Walking a nanobody interface on a bacterial tyrosine phosphatase, one swap at a time

The surface in question is a ridge and an acidic edge. The ridge is the stretch Y127, Y128, T129, G130, N131, F132: two tyrosine rings, then a small polar turn. Beside it lies a helix carrying E91 and E94, with the P124/D125 loop between them and H52 to E53 on the far side. It belongs to a bacterial protein-tyrosine-phosphatase, an enzyme that removes phosphate from tyrosine residues. The binder is a nanobody, which covers the ridge mainly with CDR1 and CDR2 and reaches the acidic helix with CDR3. Every structure and every ranking here is computed; nothing has been measured.

Target sequence: MIKVLFVCLGNICRSPMAEAIFRDLVKKEGLEDQIMIDSAGTGNWHIGNPPHEGTQSILTKQGIDFSGIRARQIGEEDLRMFDYIIAMDVENMEDLKRLAGYNKAGFVGRLLDFVPDSDIADVPDPYYTGNFTEVYELIQKGCRHLLEAIKKEQGI

Starting nanobody, the first reference: EVQLVESGGGLVQPGGSLRLSCAASGSSISNYFMAWYRQAPGKGRELVAGIATNGYTDYADSVKGRFTISRDNAKNTLYLQMNSLRPEDTAVYYCAFLDVRRRRYDEFDYWGQGTLVTVSS

Computed backbone of the complex, before any changes:
């Protein structure tokens, strides 16, 4: 079982969107029995909340299921359990480094680093900007490239 | 340089209402995520409400349905309407602005000096 964790600050906007999009992609390729997907936040302000209404709206418009996704805070156990820990921006990466120290077991990196020749390395936080359409397009592209990278690395 | 001045605090009975204002100078508010924070004696600062540049709002669970954040771009002012006030709402209230263009969200760029709200029977 390949375990993928998406991480942003609050786990209500970007990482739940990535979880839902990636789960939909994995299901469409028939890989749902091989890839387990979750999301978490580096902060604790929204624990227990469903995705932000902007995230829900864009996913509904695209016909992507997000039922059951609830905000939670990332813990040290996640760093040992997940094979791929995918951050949305450099601030998430810095928080993950502080949490992990030297003891993580898997890959840690930014989603858009998987996109060849990307002009943008960080996914903007729509909680502050309000631009969920831009974020959706970036995350959709990142998730497609991430899945291809995982398939190549894992031989699936 | 942006300067923020809060006003509208005071003493009010439980169940009462207050409206806080945060007047901004030095820049247009249109490019900022804007928020109200509060700090009760002996406690940490906590988010009360936020408003994104496109108008989306968010609220702490403890104030949902009672508080309303709003803004007036023409007056360069952020507001917090506080209804059905409770003793636990007693705190110093601060407005805070974050420039969404800098793409770092770990701290706010500007803070006001605070306005005291006391809810006492």

Numbering is sequential along each chain, not an antibody scheme. Each mutant below is compared with the reference of the moment, and a swap is carried forward only when its mutant becomes the new reference.

1. The first mutant carries F33→T in CDR1. It ranks worse than the reference, which stays as it is. In the reference, the binder's F33 lays its ring against the target's Y127 and Y128. With T33 the model finds no placement it trusts, so no replacement contacts can be read. A likely reason is that threonine is too small and too polar to stand in for an aromatic ring between two tyrosines.

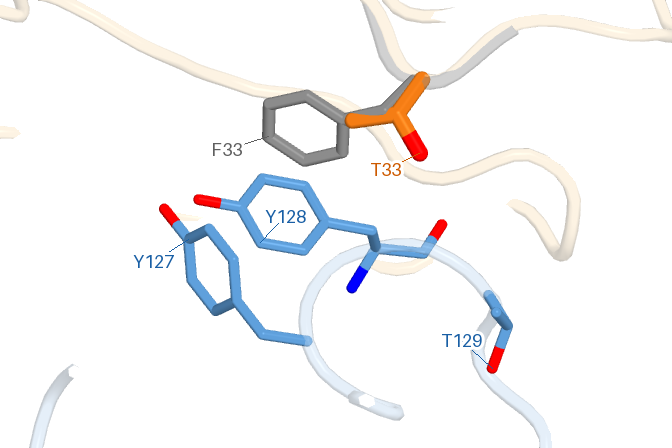
Close-up of F33→T, laid onto the earlier design's pose, with the old side chain in gray, the new one in orange and target residues Y127, Y128 and T129 in blue. Here and below, any dashes link polar atoms that lie close in one sampled model; the discussion ignores those that don't recur across predictions.

2. Next comes D106→N in CDR3. This mutant ranks better and becomes the new reference, so N106 is carried forward. D106 rests against the target's E91, which puts two negative charges side by side. N106 stays in the same place, and its backbone now hydrogen-bonds to E91. Elsewhere, the backbone of T53 pairs with that of the target's Y128. Relief of the charge repulsion probably explains the gain, since asparagine is nearly the same size as aspartate but neutral.

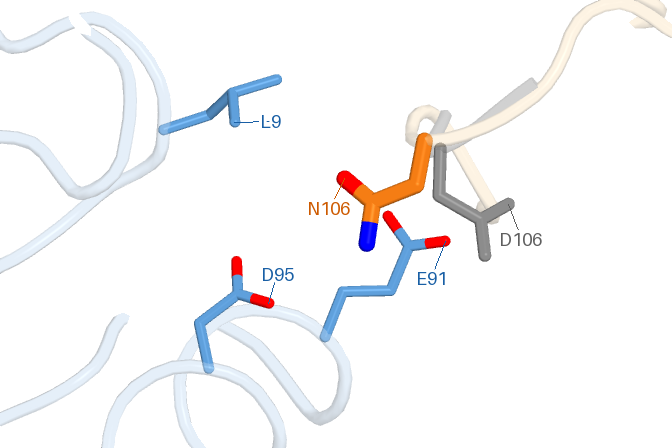
Close-up of D106→N with target residues L9, E91 and D95.

3. V100→F, also in CDR3, is the swap here. Predicted affinity decreases sharply, and the reference is unchanged. V100 is a small nonpolar side chain resting on the target's Y128 and T129. Once it is phenylalanine, the model cannot place the binder with any confidence. Phenylalanine is much bulkier than valine, so lack of room is the natural suspicion.

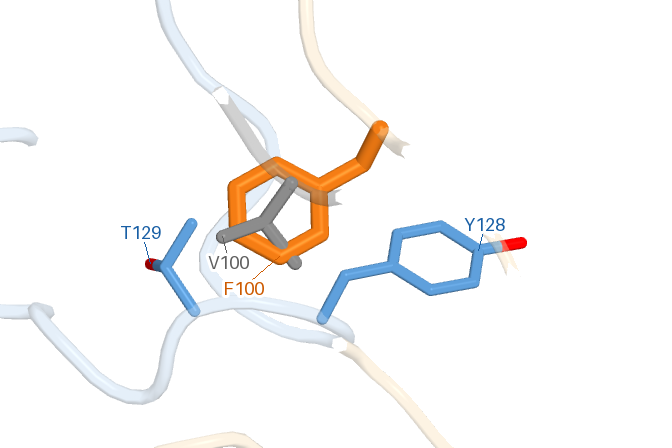
Close-up of V100→F, laid onto the earlier design's pose, with target residues Y128 and T129.

4. In CDR2, D58→R replaces a short, negative side chain with a long, positive one. The mutant ranks far worse, and D58 stays. In the reference, D58 hydrogen-bonds to the target's Y127 and lies against its side chain. With R58 there is no trustworthy pose and so no sign of a substitute for that bond. Size and charge change together here, so this mutant cannot say which of them matters more.

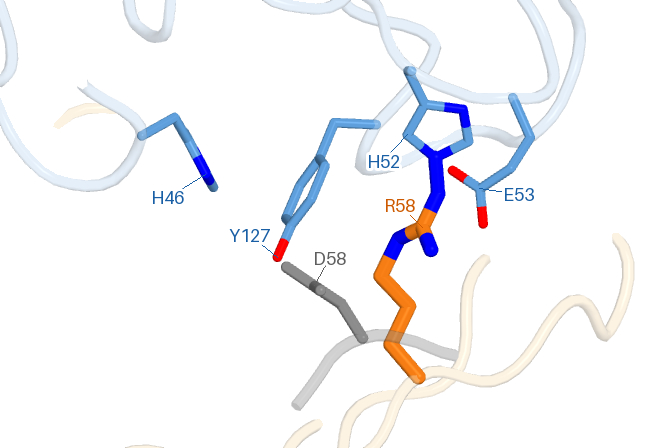
Close-up of D58→R with target residues H46, H52, E53 and Y127.

5. Back in CDR3, the swap is N106→Y. The mutant ranks level with the reference, which is kept, so position 106 remains asparagine. N106 touches the target's E91 and hydrogen-bonds to it through its backbone. Y106 keeps that backbone bond and reaches further, lying against L9, E91 and D95 and hydrogen-bonding to T42, N92 and D95. On paper that is a richer set of contacts, yet no predicted gain follows, and the contacts alone do not say why.

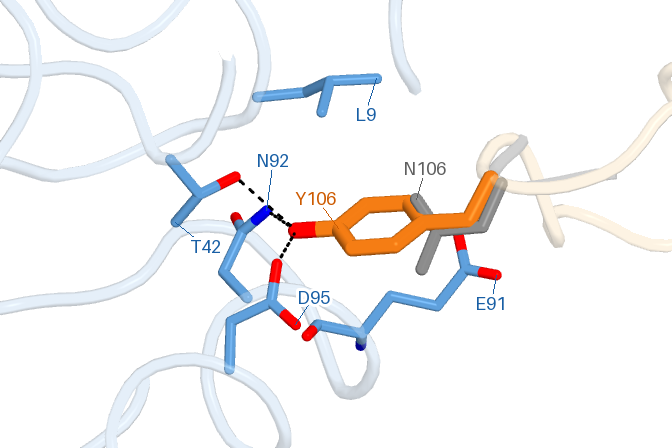
Close-up of N106→Y with target residues L9, T42, E91, N92 and D95.

6. F33→T appears again, this time on a reference that carries N106. It ranks far worse, and F33 stays. The contacts at stake are the same as before: the phenylalanine ring against the target's Y127 and Y128. As before, T33 leaves the model without a reliable pose. The improved CDR3 does not compensate, which fits the idea that this spot needs a large nonpolar group.

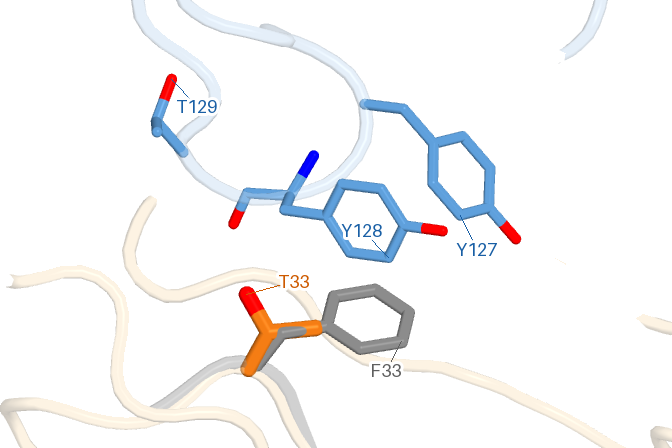
Close-up of F33→T on the N106 background, laid onto the earlier design's pose, with target residues Y127, Y128 and T129.

7. The same CDR1 position now receives F33→M. Predicted affinity decreases by a wide margin, and the reference holds. Methionine is nonpolar and fairly large, so it might be expected to cover Y127 and Y128 on the target much as F33 does. The model nevertheless gives no dependable placement for M33. Because methionine keeps the greasy character but not the ring, aromaticity itself may be what the two tyrosines reward.

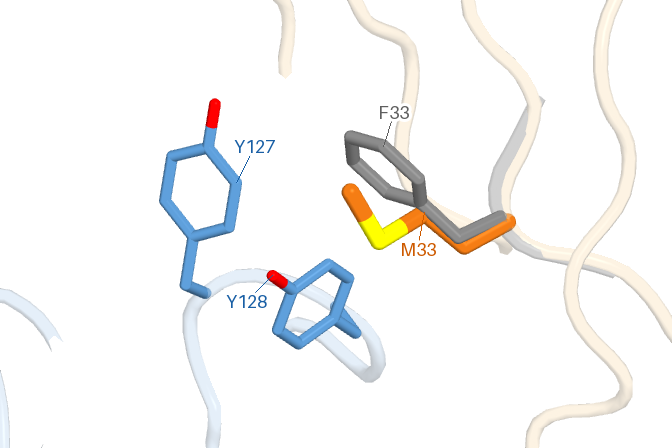
Close-up of F33→M, laid onto the earlier design's pose, with target residues Y127 and Y128.

8. At the CDR3 position facing the acidic helix, the swap is N106→L. This mutant ranks worse, so N106 is retained. L106 still touches the target's E91 and adds L9, but the backbone hydrogen bond to E91 that N106 makes is gone. A nonpolar side chain next to a charged glutamate offers it nothing polar in return, which may account for the drop.

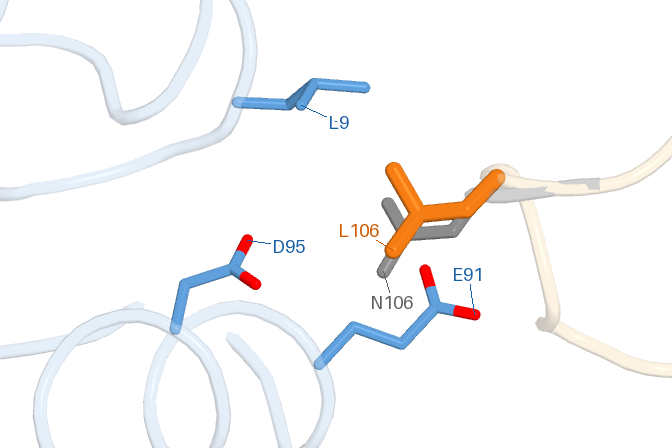
Close-up of N106→L with target residues L9, E91 and D95.

9. Y105→W changes the neighboring CDR3 residue. The mutant falls far below the reference, and Y105 stays. Y105 does several jobs: its backbone hydrogen-bonds to the target's E91, its side chain hydrogen-bonds to the backbone of D125, and its ring lies against D125 and Y128. For W105 the model offers no pose worth reading. Tryptophan is aromatic too, but it is larger and has no hydroxyl, and either difference could be to blame.

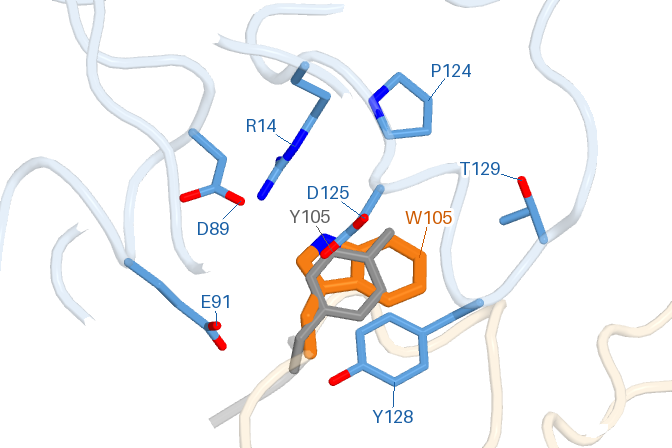
Close-up of Y105→W with target residues R14, D89, E91, P124, D125, Y128 and T129.

10. V100→I is a gentler change in CDR3, adding a single carbon. Even so, it ranks far worse, and V100 remains. The valine sits against the target's Y128 and T129, and with I100 the model loses its confident placement. Isoleucine is as nonpolar as valine, so polarity is not the issue; a tight fit around this residue is the simplest reading.

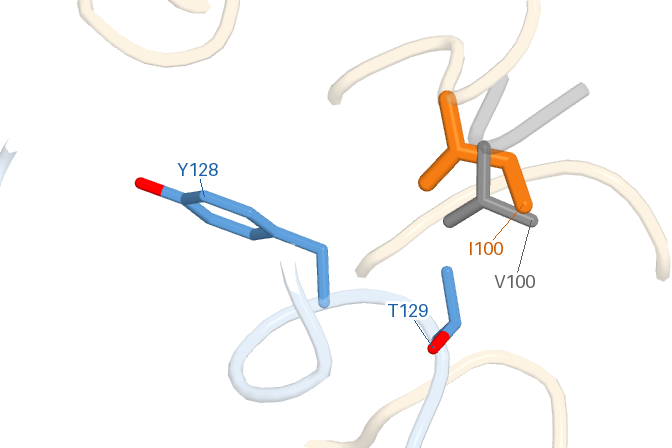
Close-up of V100→I with target residues Y128 and T129.

11. With Y105→A, the CDR3 tyrosine is cut back to a stub. Predicted affinity decreases greatly, and the reference is unchanged. Alanine has neither the ring that covers D125 and Y128 on the target nor the hydroxyl that hydrogen-bonds to the D125 backbone. No reliable pose emerges for A105. Losing both features at once is a sufficient explanation, though it does not separate them.

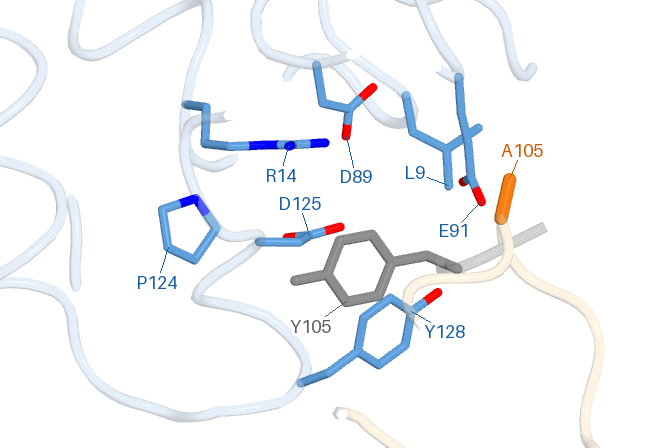
Close-up of Y105→A with target residues L9, R14, D89, E91, P124, D125 and Y128.

12. Moving to CDR2, the swap is T53→Y. The mutant ranks far worse, and T53 is kept. T53 pairs backbone to backbone with the target's Y128, and its side chain hydrogen-bonds to the backbone of T129. With Y53 the model no longer commits to a pose. Tyrosine also carries a hydroxyl, so its much greater bulk is the likelier problem at such a close contact.

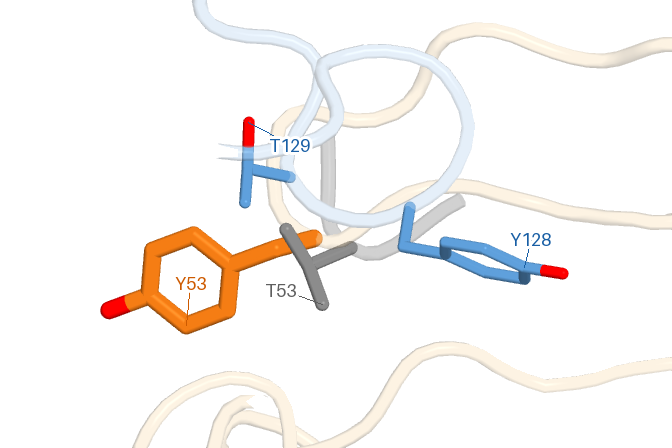
Close-up of T53→Y with target residues Y128 and T129.

13. R104→H tests the CDR3 arginine that faces the acidic helix. It ranks worse, and R104 stays. R104 forms salt bridges with the target's E91 and E94; H104 makes neither and only grazes E91. The backbone hydrogen bond from N106 to E91 disappears as well, while the binder's R103 picks up contact with P124. Histidine is shorter and usually less positively charged, a poor trade opposite two glutamates.

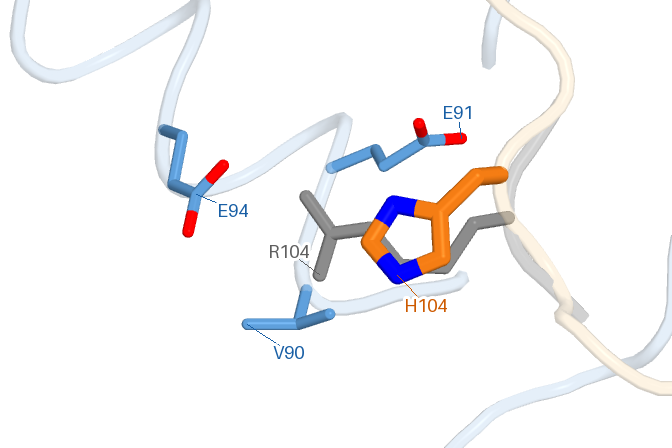
Close-up of R104→H with target residues V90, E91 and E94.

14. Y105→F removes one hydroxyl group and leaves the ring. This mutant ranks far worse, so the tyrosine stays. In the reference, the side chain of Y105 hydrogen-bonds to the backbone of the target's D125, and phenylalanine cannot make that bond. The pose for F105 is again unreliable. Since the ring is still there, the hydroxyl looks important in its own right.

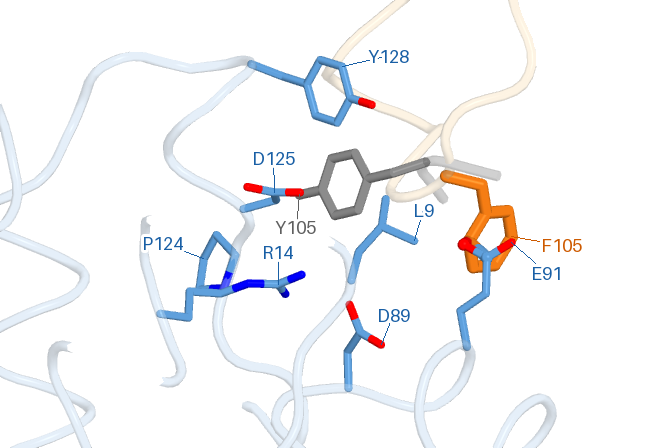
Close-up of Y105→F with target residues L9, R14, D89, E91, P124, D125 and Y128.

15. The CDR2 position 53 returns with T53→V. The mutant ranks better and becomes the new reference, carrying N106 and V53. The side-chain hydrogen bond to the T129 backbone is given up, but the backbone pairing with the target's Y128 survives, and V53 now rests against T129. Valine is close to threonine in size but nonpolar, so the likely benefit is a better-buried contact without extra bulk.

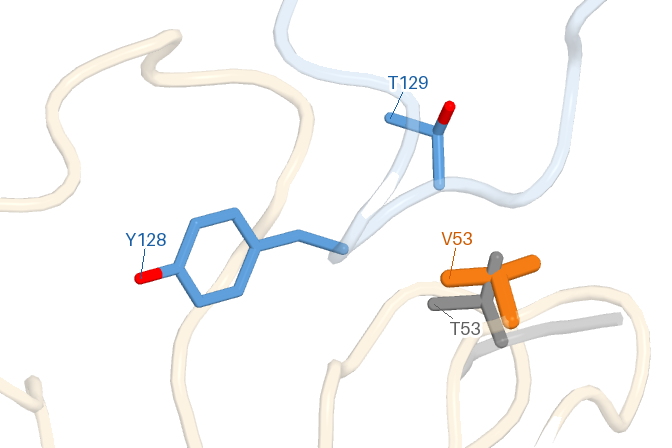
Close-up of T53→V with target residues Y128 and T129.

16. One residue along in CDR2, the swap is N54→L. Predicted affinity increases, and the reference now carries N106, V53 and L54. N54's side chain hydrogen-bonds to the backbone of the target's G130. L54 drops that bond, keeps the backbone pairing with T129, and spreads over T129, G130 and N131. Y56 of the binder also gains contact with G54 of the target. The broader nonpolar contact seems to outweigh the lost hydrogen bond.

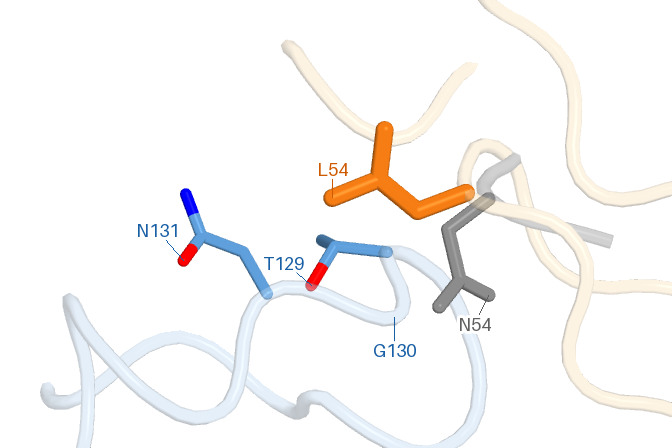
Close-up of N54→L with target residues T129, G130 and N131.

17. F33→S is tried in CDR1 on this reference. It ranks far worse, and F33 remains. Serine is small and polar and has no ring to set against the target's Y127 and Y128. The model again fails to settle on a pose. The likely cause is the missing aromatic surface, which even the improved CDR2 cannot make up for.

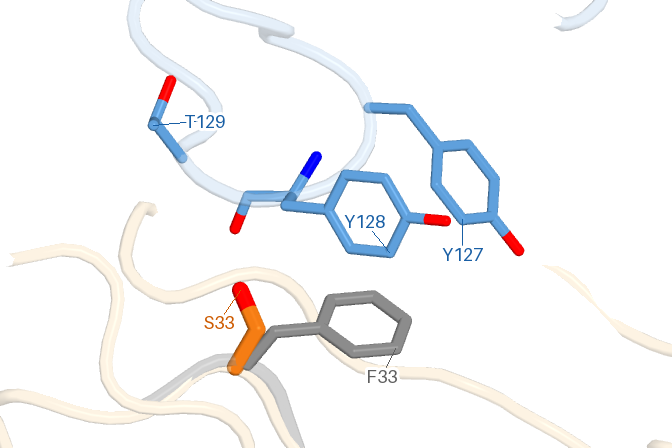
Close-up of F33→S, laid onto the earlier design's pose, with target residues Y127, Y128 and T129.

The overall best is therefore the D106→N/T53→V/N54→L mutant, which ranks far better than the starting nanobody. In its predicted complex, R104 bridges to E91 and E94, R103 forms a salt bridge with E134, and N106 hydrogen-bonds to E91 through both backbone and side chain.

Final nanobody: EVQLVESGGGLVQPGGSLRLSCAASGSSISNYFMAWYRQAPGKGRELVAGIAVLGYTDYADSVKGRFTISRDNAKNTLYLQMNSLRPEDTAVYYCAFLDVRRRRYNEFDYWGQGTLVTVSS

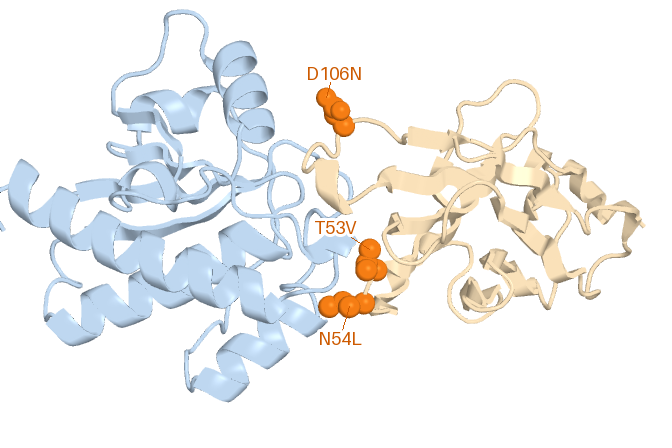
The whole final complex, with the target in pale blue, the binder in pale orange and the side chains that differ from the start shown as orange spheres.

What does this target want from a binder? The predictions favor an aromatic anchor on Y127 and Y128: phenylalanine at 33 holds, while threonine, serine and methionine all fail. They favor tyrosine at 105, where the ring alone is not enough, as phenylalanine and tryptophan show. At 100 they favor valine, with anything larger to be avoided; smaller residues are untested. D58 looks worth keeping for its bond to Y127, though arginine is the only alternative tried.

Along T129 to N131, the predictions favor compact or moderately sized nonpolar side chains, valine at 53 and leucine at 54, laid over an intact backbone pairing. Tyrosine at 53 is too much. Against the acidic helix, they favor arginine at 104 and a neutral, polar residue at 106. Asparagine does well there and tyrosine equally so, whereas aspartate and leucine rank lower. The broad pattern is to cover the tyrosines with a ring, meet the glutamates with positive or neutral polar groups, and avoid adding bulk where the fit is already close.